# Changing an antibody against a cyanobacterial-group toxin

The target is a toxin, or possibly one domain of it, from the Cyanobacteriota/Melainabacteria group.

Target sequence: MSRLKFANTARKDLQQIHDFISEDNEVAAERVIDSLESRCRTLVDMPHVGRKRDELAPGLRSVTQGNYVILYISTASGVFIVRVLHSKMDIENIPLFDS

Starting antibody Fv, with heavy chain (HC) and light chain (LC) each numbered sequentially: VH: QVQLQQSGAELVKPGASVKLSCKASGYTFTSFYMYWVKQRPGQGLEWIGEIDPKDGKTNFNEKFKSKATLTVDKSSSTAYMQLSSLTSEDSAVYYCTRGFPFYYWGQGTLVTVSA VL: DIQMTQSPASLSVSVGETVTITCRASENIDDELAWYQQKQGKSPQLLVYAADYLLDGVPSRFSGSGSGTQYSLKINSLQSEDFGSYYCQHLYSSPYTFGGGTKLEIK

Predicted structure:
Amino acid sequence: MSRLKFANTARKDLQQIHDFISEDNEVAAERVIDSLESRCRTLVDMPHVGRKRDELAPGLRSVTQGNYVILYISTASGVFIVRVLHSKMDIENIPLFDS
Amino acid sequence: QVQLQQSGAELVKPGASVKLSCKASGYTFTSFYMYWVKQRPGQGLEWIGEIDPKDGKTNFNEKFKSKATLTVDKSSSTAYMQLSSLTSEDSAVYYCTRGFPFYYWGQGTLVTVSA
Amino acid sequence: DIQMTQSPASLSVSVGETVTITCRASENIDDELAWYQQKQGKSPQLLVYAADYLLDGVPSRFSGSGSGTQYSLKINSLQSEDFGSYYCQHLYSSPYTFGGGTKLEIK
């Protein structure tokens, strides 16, 4: 049916978020990752809820979760998560799909 | 309206170098990587490499690391690719494209290496 | 490097037929795949990315599908303007390699 998929860059983003937080608090790191993944799962049911970001890439949308911005595409098979970035980052200067 | 305007065709001798240009307009030049692609007749498309115009950092297909040099001029919103030590294998059309994904393409520059 | 194997290399079909072009990646690319159309003498044009996201302005007779290592571009009810060359490309990790291409010829 509809699927949730993560780009390689999004997986790296989540790993970096986890590693950064877990230096001080492993439980907090796990909670943040769980909240981000839960937010991503909600997009499968409501893929058009995010703000349109076509200036970054055709069809790209964004939502927020805590201090993070989730960039994604609604595709024919579901939702494709492209990046998960800290809300203070300059998104325009970050490559979306580079590994 | 995003546009990538490439320099004109080049006829060059083996052993020489050539510098190709790709002038960008219609967007903030420093906000998107620029990519280069080679197309030889019958060989299809090959990804050459990328440059971040913000800081000039590059990443290359290993095949092209010693062949191609990528630079930018932020003041003119222009990306450059220099091809060195030219041989007949370098005869091709070269494209610049703004990624990711590769939606915007330049018109291509034909390079012909002929003795 | 990830190898992209595209088939068929060429195909002759009539207007109105349905065409399927396939790409196989040598390893999982997690739907990070694009399809391009190239008319003779022109730059490639992006049709599909993320395996099945069809760009605005591309006719709905085009569709992408697949996952893992197997991907397809389907053209339903082929039109005369659809002839040309088609390429897949993975966008998973550098180098972002292309398939060998499919030349689509109209009978």
């Amino acid at each position: 049916m509809s699927r949730l998929k993560f780009a390689n860059t999004a997986r790296k983003d989540l790993q970096q978020i986890h590693d950064f937080i877990s230096e001080d608090n492993e439980v907090a790191a796990e909670r943040v990752i769980d909240s981000l993944e839960s937010r991503c799962r909600t997009l499968v049911d409501m893929p058009h809820v995010g703000r349109k970001r076509d200036e970054l890439a055709p069809g790209l949308r964004s939502v927020t979760q805590g201090n993070y911005v989730i960039l994604y595409i609604s595709t024919a098979s579901g939702v494709f998560i492209v990046r998960v970035l800290h809300s203070k980052m300059d998104i325009e200067n970050i490559p979306l799909f580079d590994s | 309206q995003v546009q990538l305007q490439q320099s004109g065709a080049e006829l060059v001798k083996p052993g020489a170098s050539v510098k190709l240009s790709c002038k960008a307009s219609g967007y903030t030049f420093t906000s998107f990587y620029m990519y280069w692609v080679k197309q030889r007749p019958g060989q299809g498309l090959e990804w050459i490499g990328e440059i971040d115009p913000k800081d000039g950092k590059t990443n290359f297909n290993e095949k092209f690391k010693s062949k191609a040099t990528l630079t930018v001029d932020k003041s003119s919103s222009t990306a450059y690719m220099q091809l060195s030590s030219l041989t007949s294998e370098d005869s091709a059309v070269y494209y610049c494209t703004r990624g990711f994904p590769f939606y915007y393409w330049g018109q291509g520059t034909l390079v012909t290496v002929s003795a | 490097d990830i190898q992209m194997t595209q088939s068929p290399a060429s195909l002759s079909v009539s207007v109105g037929e349905t065409v399927t072009i396939t790409c196989r990646a040598s390893e999982n690319i997690d739907d990070e795949l694009a399809w391009y159309q190239q008319k003779q003498g022109k730059s490639p044009q992006l049709l599909v990315y993320a395996a099945d996201y069809l760009l605005d302005g591309v006719p709905s007779r085009f569709s992408g599908s697949g996952s893992g290592t197997q991907y397809s571009l389907k053209i339903n009810s082929l039109q005369s303007e659809d002839f040309g060359s088609y390429y897949c490309q993975h966008l998973y990790s550098s180098p972002y390699t292309f398939g060998g291409g499919t030349k689509l010829e109209i009978k």

Every structure and binding effect described here is a computed prediction, not a measurement.

## Trial 1

Q: What happens with HC Pro101 to Leu plus LC Glu32 to Ala?

A: Predicted binding is far weaker, so the starting design remains the baseline. HC Pro101 packs against target Pro58, while LC Glu32 rests on target Ala7 and Phe80 and hydrogen-bonds to the Asn8 backbone. The variant has no reliable docked structure, and either change could be responsible.

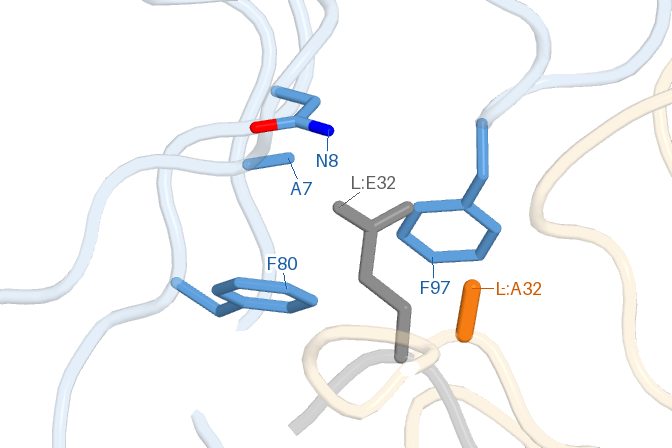
LC Glu32 to Ala near target Ala7, Asn8, Phe80 and Phe97, with the old side chain gray, the new one orange and the target blue. The close-ups each come from a single predicted structure, whose polar contacts are dashed; the discussion ignores those that don't recur across predictions.

## Trial 2

Q: How does LC Asp52 to Ser fare?

A: Computed binding goes down sharply, and the baseline stays. LC Asp52 hydrogen-bonds to target Thr75 and Ser77, including the Ser77 backbone, and packs against Ala76. The serine variant cannot be placed confidently. A short hydroxyl side chain probably cannot replace a carboxylate that accepts hydrogen bonds from across this loop.

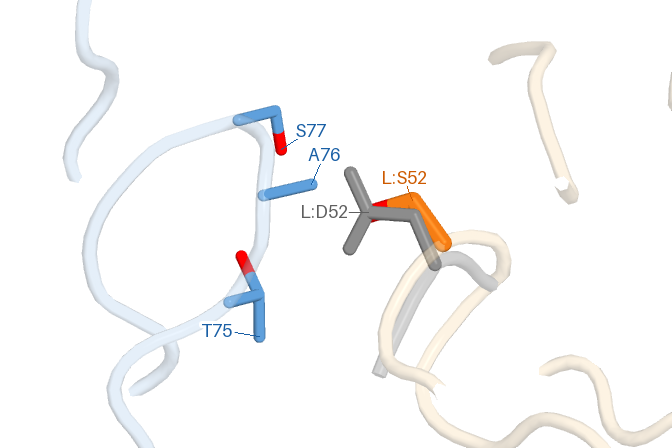
LC Asp52 to Ser, overlaid on the baseline pose beside target Thr75, Ala76 and Ser77.

## Trial 3

Q: What about LC Asp52 to Gln?

A: This ranks far worse too and is dropped, again without a dependable pose. Glutamine can hydrogen-bond, but it is longer and neutral, which suggests that polarity alone does not satisfy the target's Thr75 to Ser77 loop.

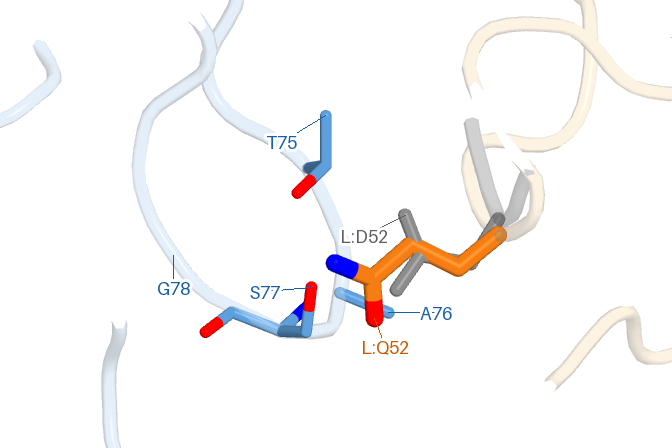
LC Asp52 to Gln, overlaid on the baseline pose beside target residues Thr75 through Gly78.

## Trial 4

Q: What comes of HC Asp52 to Asn together with HC Phe100 to Thr?

A: Predicted affinity rises, and the pair enters the baseline. HC Phe100 only packs against target Phe97, whereas threonine keeps that packing and adds a hydrogen bond to its backbone. HC position 52 has no steady target contact either way. Target Pro58 loses HC Pro101 as a neighbor and gains LC Leu55. The new bond is a plausible contributor, but this trial cannot separate the changes.

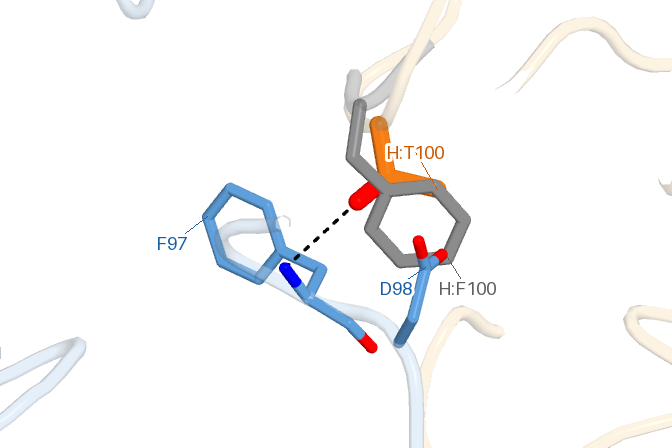
HC Phe100 to Thr beside target Phe97 and Asp98.

## Trial 5

Q: Does LC Ser94 to Thr make a difference?

A: Predicted binding is essentially unchanged, and the baseline keeps serine. LC Ser94 makes no steady target contact, and threonine merely grazes target Asp98, so the extra methyl group seems to find little to do.

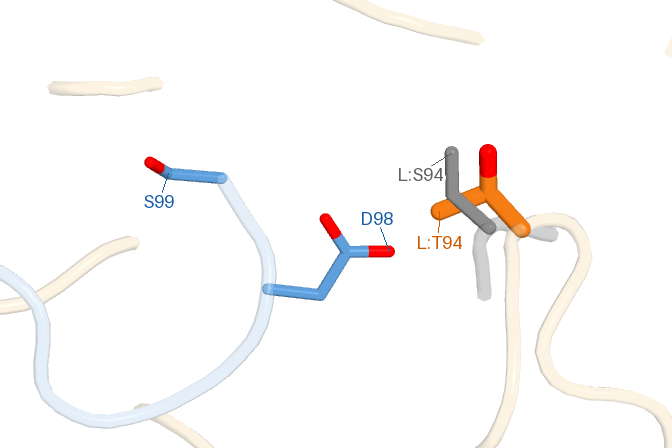
LC Ser94 to Thr near target Asp98 and Ser99.

## Trial 6

Q: What does LC Tyr96 to Asn do?

A: It is predicted to stabilize the complex and is carried forward. The tyrosine hydrogen-bonds to the backbone of target Phe97, while asparagine bonds to the Asp98 backbone and packs against Ser99. Target Ser99 also gains a hydrogen bond from HC Glu50 and packing from LC Ser94. The smaller amide may let the target's C-terminal tail settle between the antibody chains.

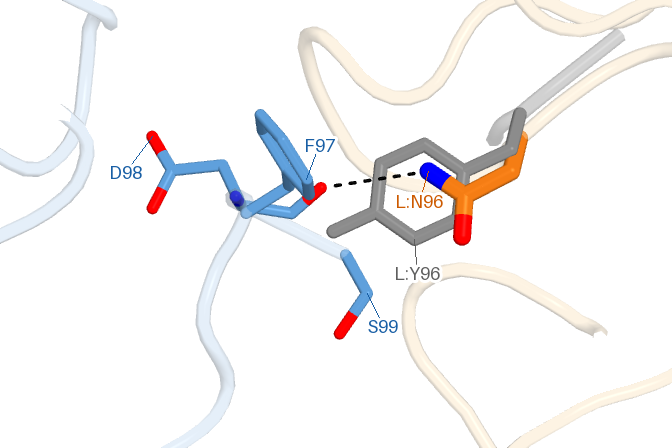
LC Tyr96 to Asn beside target Phe97, Asp98 and Ser99.

## Trial 7

Q: What if HC Thr100 goes back to Phe?

A: Predicted affinity falls steeply, so threonine stays. Phenylalanine still packs on target Phe97 but has no hydroxyl for its backbone. HC Thr30 and Asn52 also lose the hydrogen bonds they now make to target Asn93, although HC Ser31 picks one up and HC Pro101 returns to target Pro58. Made alone, this reversal shows that threonine matters in this baseline, perhaps through its small size as well as its polarity.

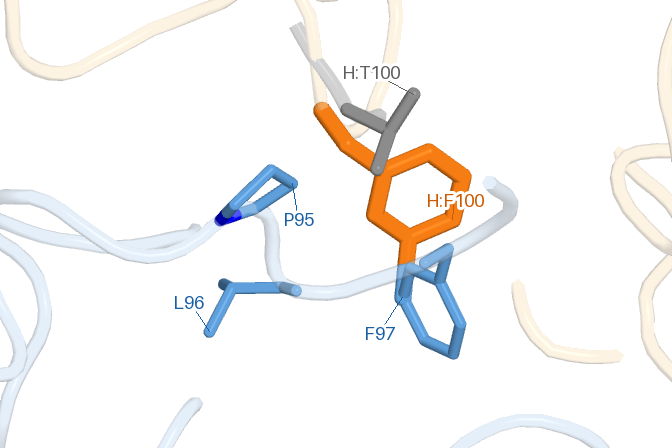
HC Thr100 to Phe beside target Pro95, Leu96 and Phe97.

## Trial 8

Q: How does the design respond to LC Asp52 to Ala?

A: Computed binding goes down, and the change is not kept. Alanine only brushes target Thr75, Ala76 and Ser77, giving up the aspartate's hydrogen bonds. LC Ala50 gains packing on target Ile73, but LC Tyr53 loses Thr75 and LC Asn96 loses its packing on Ser99. The missing hydrogen bonds are the likeliest cost.

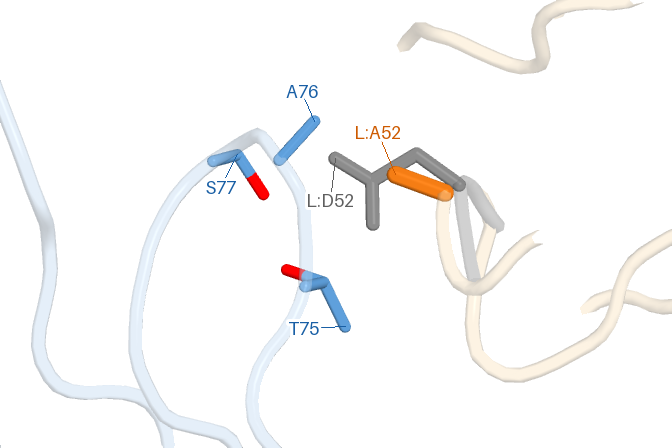
LC Asp52 to Ala beside target Thr75, Ala76 and Ser77.

## Trial 9

Q: What is the effect of LC Glu32 to Ala by itself?

A: Predicted binding is weaker, leaving the baseline as it is. The glutamate lies against target Ala7, Phe80 and Phe97 and bonds to the Asn8 backbone, while alanine hardly reaches Phe97. HC Thr100 loses its hold on target Phe97 as well. Glutamate appears to serve both as a packing surface and as a polar anchor.

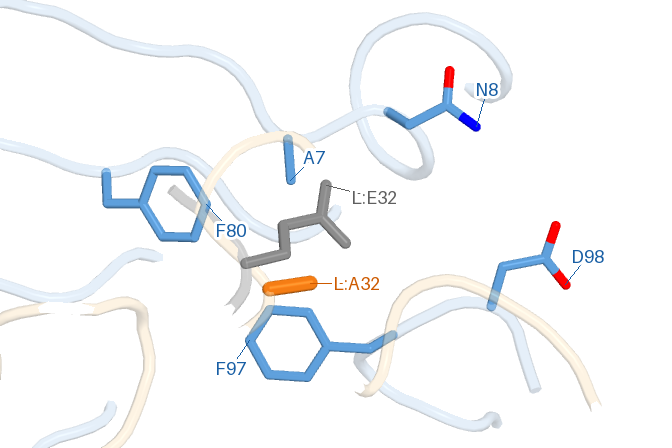
LC Glu32 to Ala among target Ala7, Asn8, Phe80, Phe97 and Asp98.

## Trial 10

Q: What follows from LC Asp52 to Glu with LC Asn96 to Glu?

A: The pair ranks far worse, yields no trustworthy pose and is discarded. LC Glu52 keeps the charge but may overreach the target's Thr75 loop. LC Glu96 puts an acid where asparagine meets target Asp98 and Ser99, possibly causing repulsion. Neither explanation is tested separately.

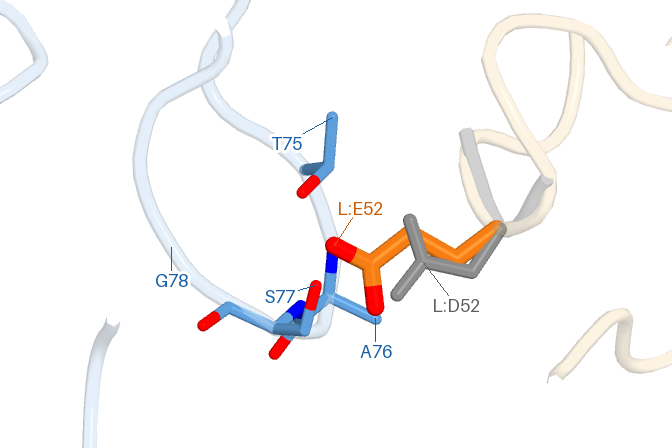
LC Asp52 to Glu, overlaid on the baseline pose beside target residues Thr75 through Gly78.

## Trial 11

Q: Where does HC Arg98 to Asp lead?

A: It is predicted to destabilize the complex greatly, so arginine remains. HC Arg98 only skims target Glu55 and Leu56, which hardly explains why the variant lacks a confident placement. An acid near target Glu55 could be repelled, or the arginine may support the shape of its own heavy-chain loop.

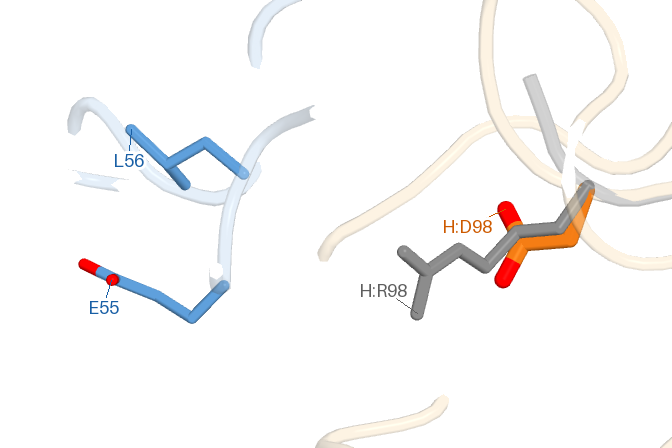
HC Arg98 to Asp, overlaid on the baseline pose near target Glu55 and Leu56.

## Trial 12

Q: How do HC Tyr35 to Ile and LC Asp52 to Leu perform together?

A: Predicted affinity falls a long way, and neither is kept. HC Tyr35 packs against and hydrogen-bonds to target Ser99, whereas isoleucine has no steady target contact. LC Leu52 packs on target Thr75 and Ser77 but cannot make the aspartate's hydrogen bonds. That loss fits the earlier results at LC position 52, though its share here is unknown.

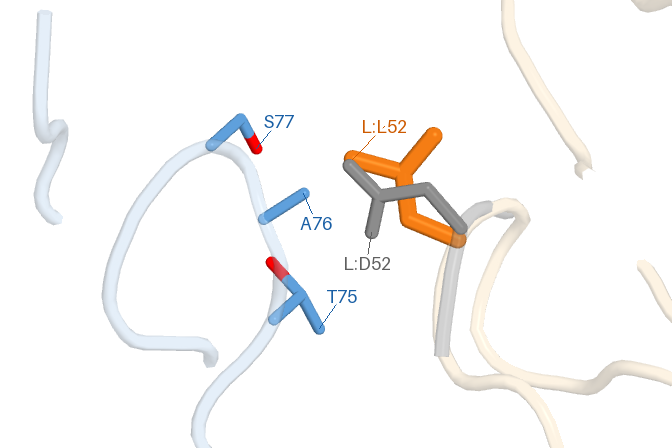
LC Asp52 to Leu beside target Thr75, Ala76 and Ser77.

## Trial 13

Q: And HC Ser31 to Arg combined with LC Asp52 to Leu?

A: Predicted binding is much weaker, and the baseline holds. HC Ser31 packs against and hydrogen-bonds to target Glu92. Arginine could in principle pair with that acid, but no reliable pose emerges to show it. Since leucine also removes the LC Asp52 carboxylate, the arginine cannot be judged alone.

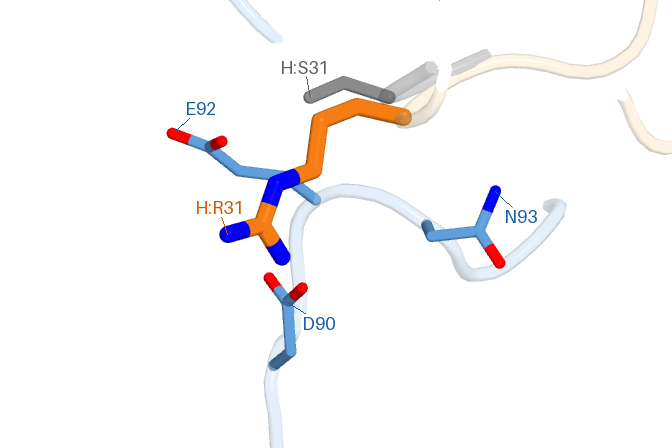
HC Ser31 to Arg, overlaid on the baseline pose near target Asp90, Glu92 and Asn93.

## Trial 14

Q: What does HC Tyr33 to Lys bring?

A: Computed binding goes down, so tyrosine is retained. Its ring packs against target Pro95, while lysine makes only glancing contact with Pro95 and Asp98. Hydrogen bonds from HC Thr30, Ser31 and Asn52 to target Glu92 and Asn93 disappear too. A flat ring against proline may hold this whole stretch in position.

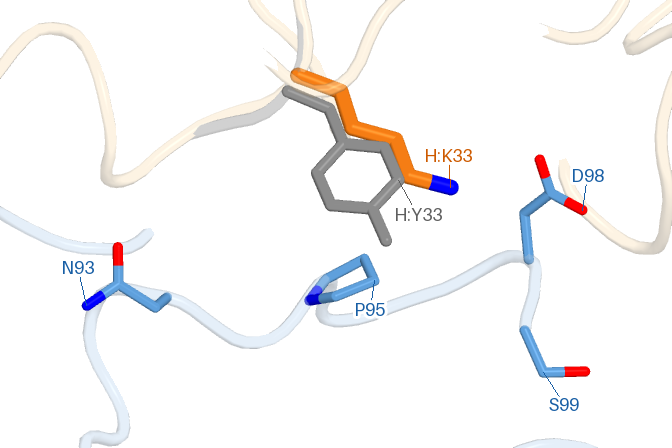
HC Tyr33 to Lys among target Asn93, Pro95, Asp98 and Ser99.

## Trial 15

Q: What results from LC Glu32 to Leu plus LC Asn96 to Arg?

A: This variant ranks far worse and is set aside. LC Leu32 keeps packing on target Phe80 and Phe97 but loses Ala7 and the Asn8 backbone bond. LC Arg96 touches target Asp98 without forming a salt bridge or keeping the asparagine's backbone bond. Heavy-chain hydrogen bonds to target Asn93 and Ser99 also go. Both changes shed polar contacts, so either may contribute.

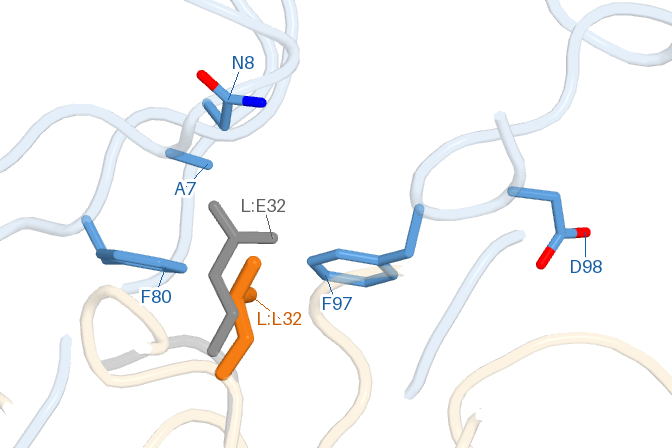
LC Glu32 to Leu among target Ala7, Asn8, Phe80, Phe97 and Asp98.

## Trial 16

Q: How does HC Tyr35 to Asp turn out?

A: Predicted binding is stronger, and this becomes the baseline. The aspartate has no steady target contact, giving up the tyrosine's packing and hydrogen bond with target Ser99. Elsewhere, HC Asn59 bonds to the Ser99 backbone and HC Pro101 packs on target Ala57 and Phe97, while HC Thr100 loses its bond to Phe97 and LC Glu32 its packing there. Removing the ring may let the tail reseat, but the contacts do not clearly explain the gain.

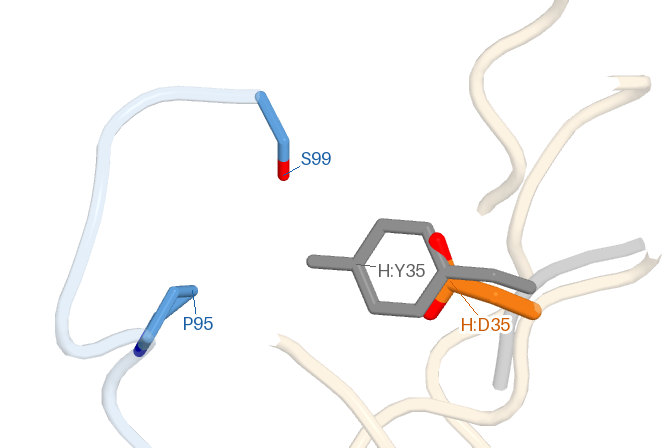
HC Tyr35 to Asp near target Pro95 and Ser99.

## Trial 17

Q: What happens when LC Tyr53 changes to Glu?

A: Predicted affinity falls sharply, and the baseline is unchanged. LC Tyr53 spreads across target Pro58, Gly59, Ile73 and Thr75, and the glutamate variant cannot be docked with confidence. A flexible, charged side chain is probably a poor cover for this largely nonpolar patch.

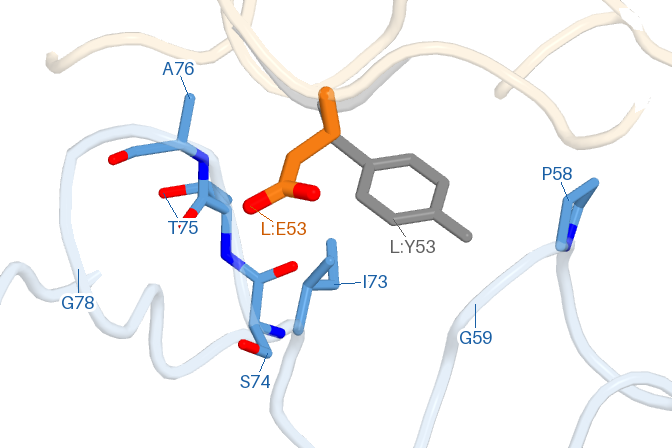
LC Tyr53 to Glu, overlaid on the baseline pose near target Pro58, Gly59, Ile73 and Thr75.

## The best design and what the target wants

The design from trial 16 is the best overall, ranking far better than the start with a confidently predicted interface. It carries HC Tyr35 to Asp, HC Asp52 to Asn, HC Phe100 to Thr and LC Tyr96 to Asn.

Final sequence: VH: QVQLQQSGAELVKPGASVKLSCKASGYTFTSFYMDWVKQRPGQGLEWIGEINPKDGKTNFNEKFKSKATLTVDKSSSTAYMQLSSLTSEDSAVYYCTRGTPFYYWGQGTLVTVSA VL: DIQMTQSPASLSVSVGETVTITCRASENIDDELAWYQQKQGKSPQLLVYAADYLLDGVPSRFSGSGSGTQYSLKINSLQSEDFGSYYCQHLYSSPNTFGGGTKLEIK

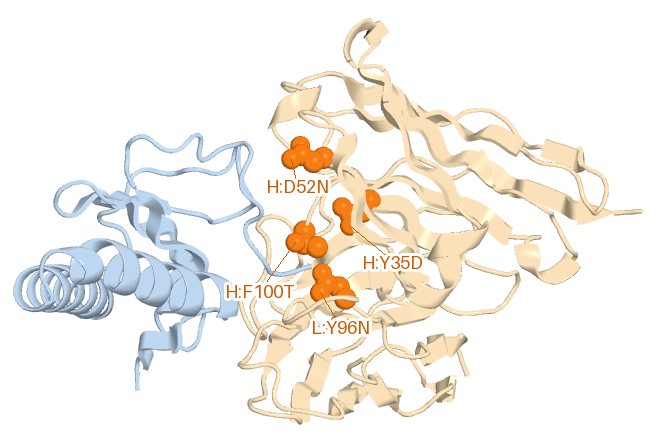
The final complex, with the target pale blue, the antibody pale orange and side chains that differ from the start as orange spheres.

On the light chain, the predictions favor aspartate at position 52 to hydrogen-bond with target Thr75 and Ser77, an aromatic ring at 53 over target Pro58 and Ile73, and glutamate at 32 to pack on target Phe80 while reaching the Asn8 backbone. LC Tyr49 also covers target Pro58, Ile73 and Phe97, and LC Asp30 and Asp31 form salt bridges with target Arg11 and Lys5, though none of these three was varied.

Around the target's C-terminal tail, the predictions favor keeping the HC Tyr33 ring on target Pro95 but using smaller polar residues nearby: asparagine at LC 96, threonine at HC 100 and aspartate at HC 35. The last two have no steady target contact in the final model, so their benefit may be indirect. HC Thr30, Ser31 and Asn52 supply hydrogen bonds to target Glu92 and Asn93, and HC Arg98 now bonds to the target Glu55 backbone.

The predictions argue against replacing LC Asp52, trimming LC Glu32, restoring phenylalanine at HC 100, reversing the charge at HC 98, or swapping the rings at HC 33 and LC 53 for charged side chains.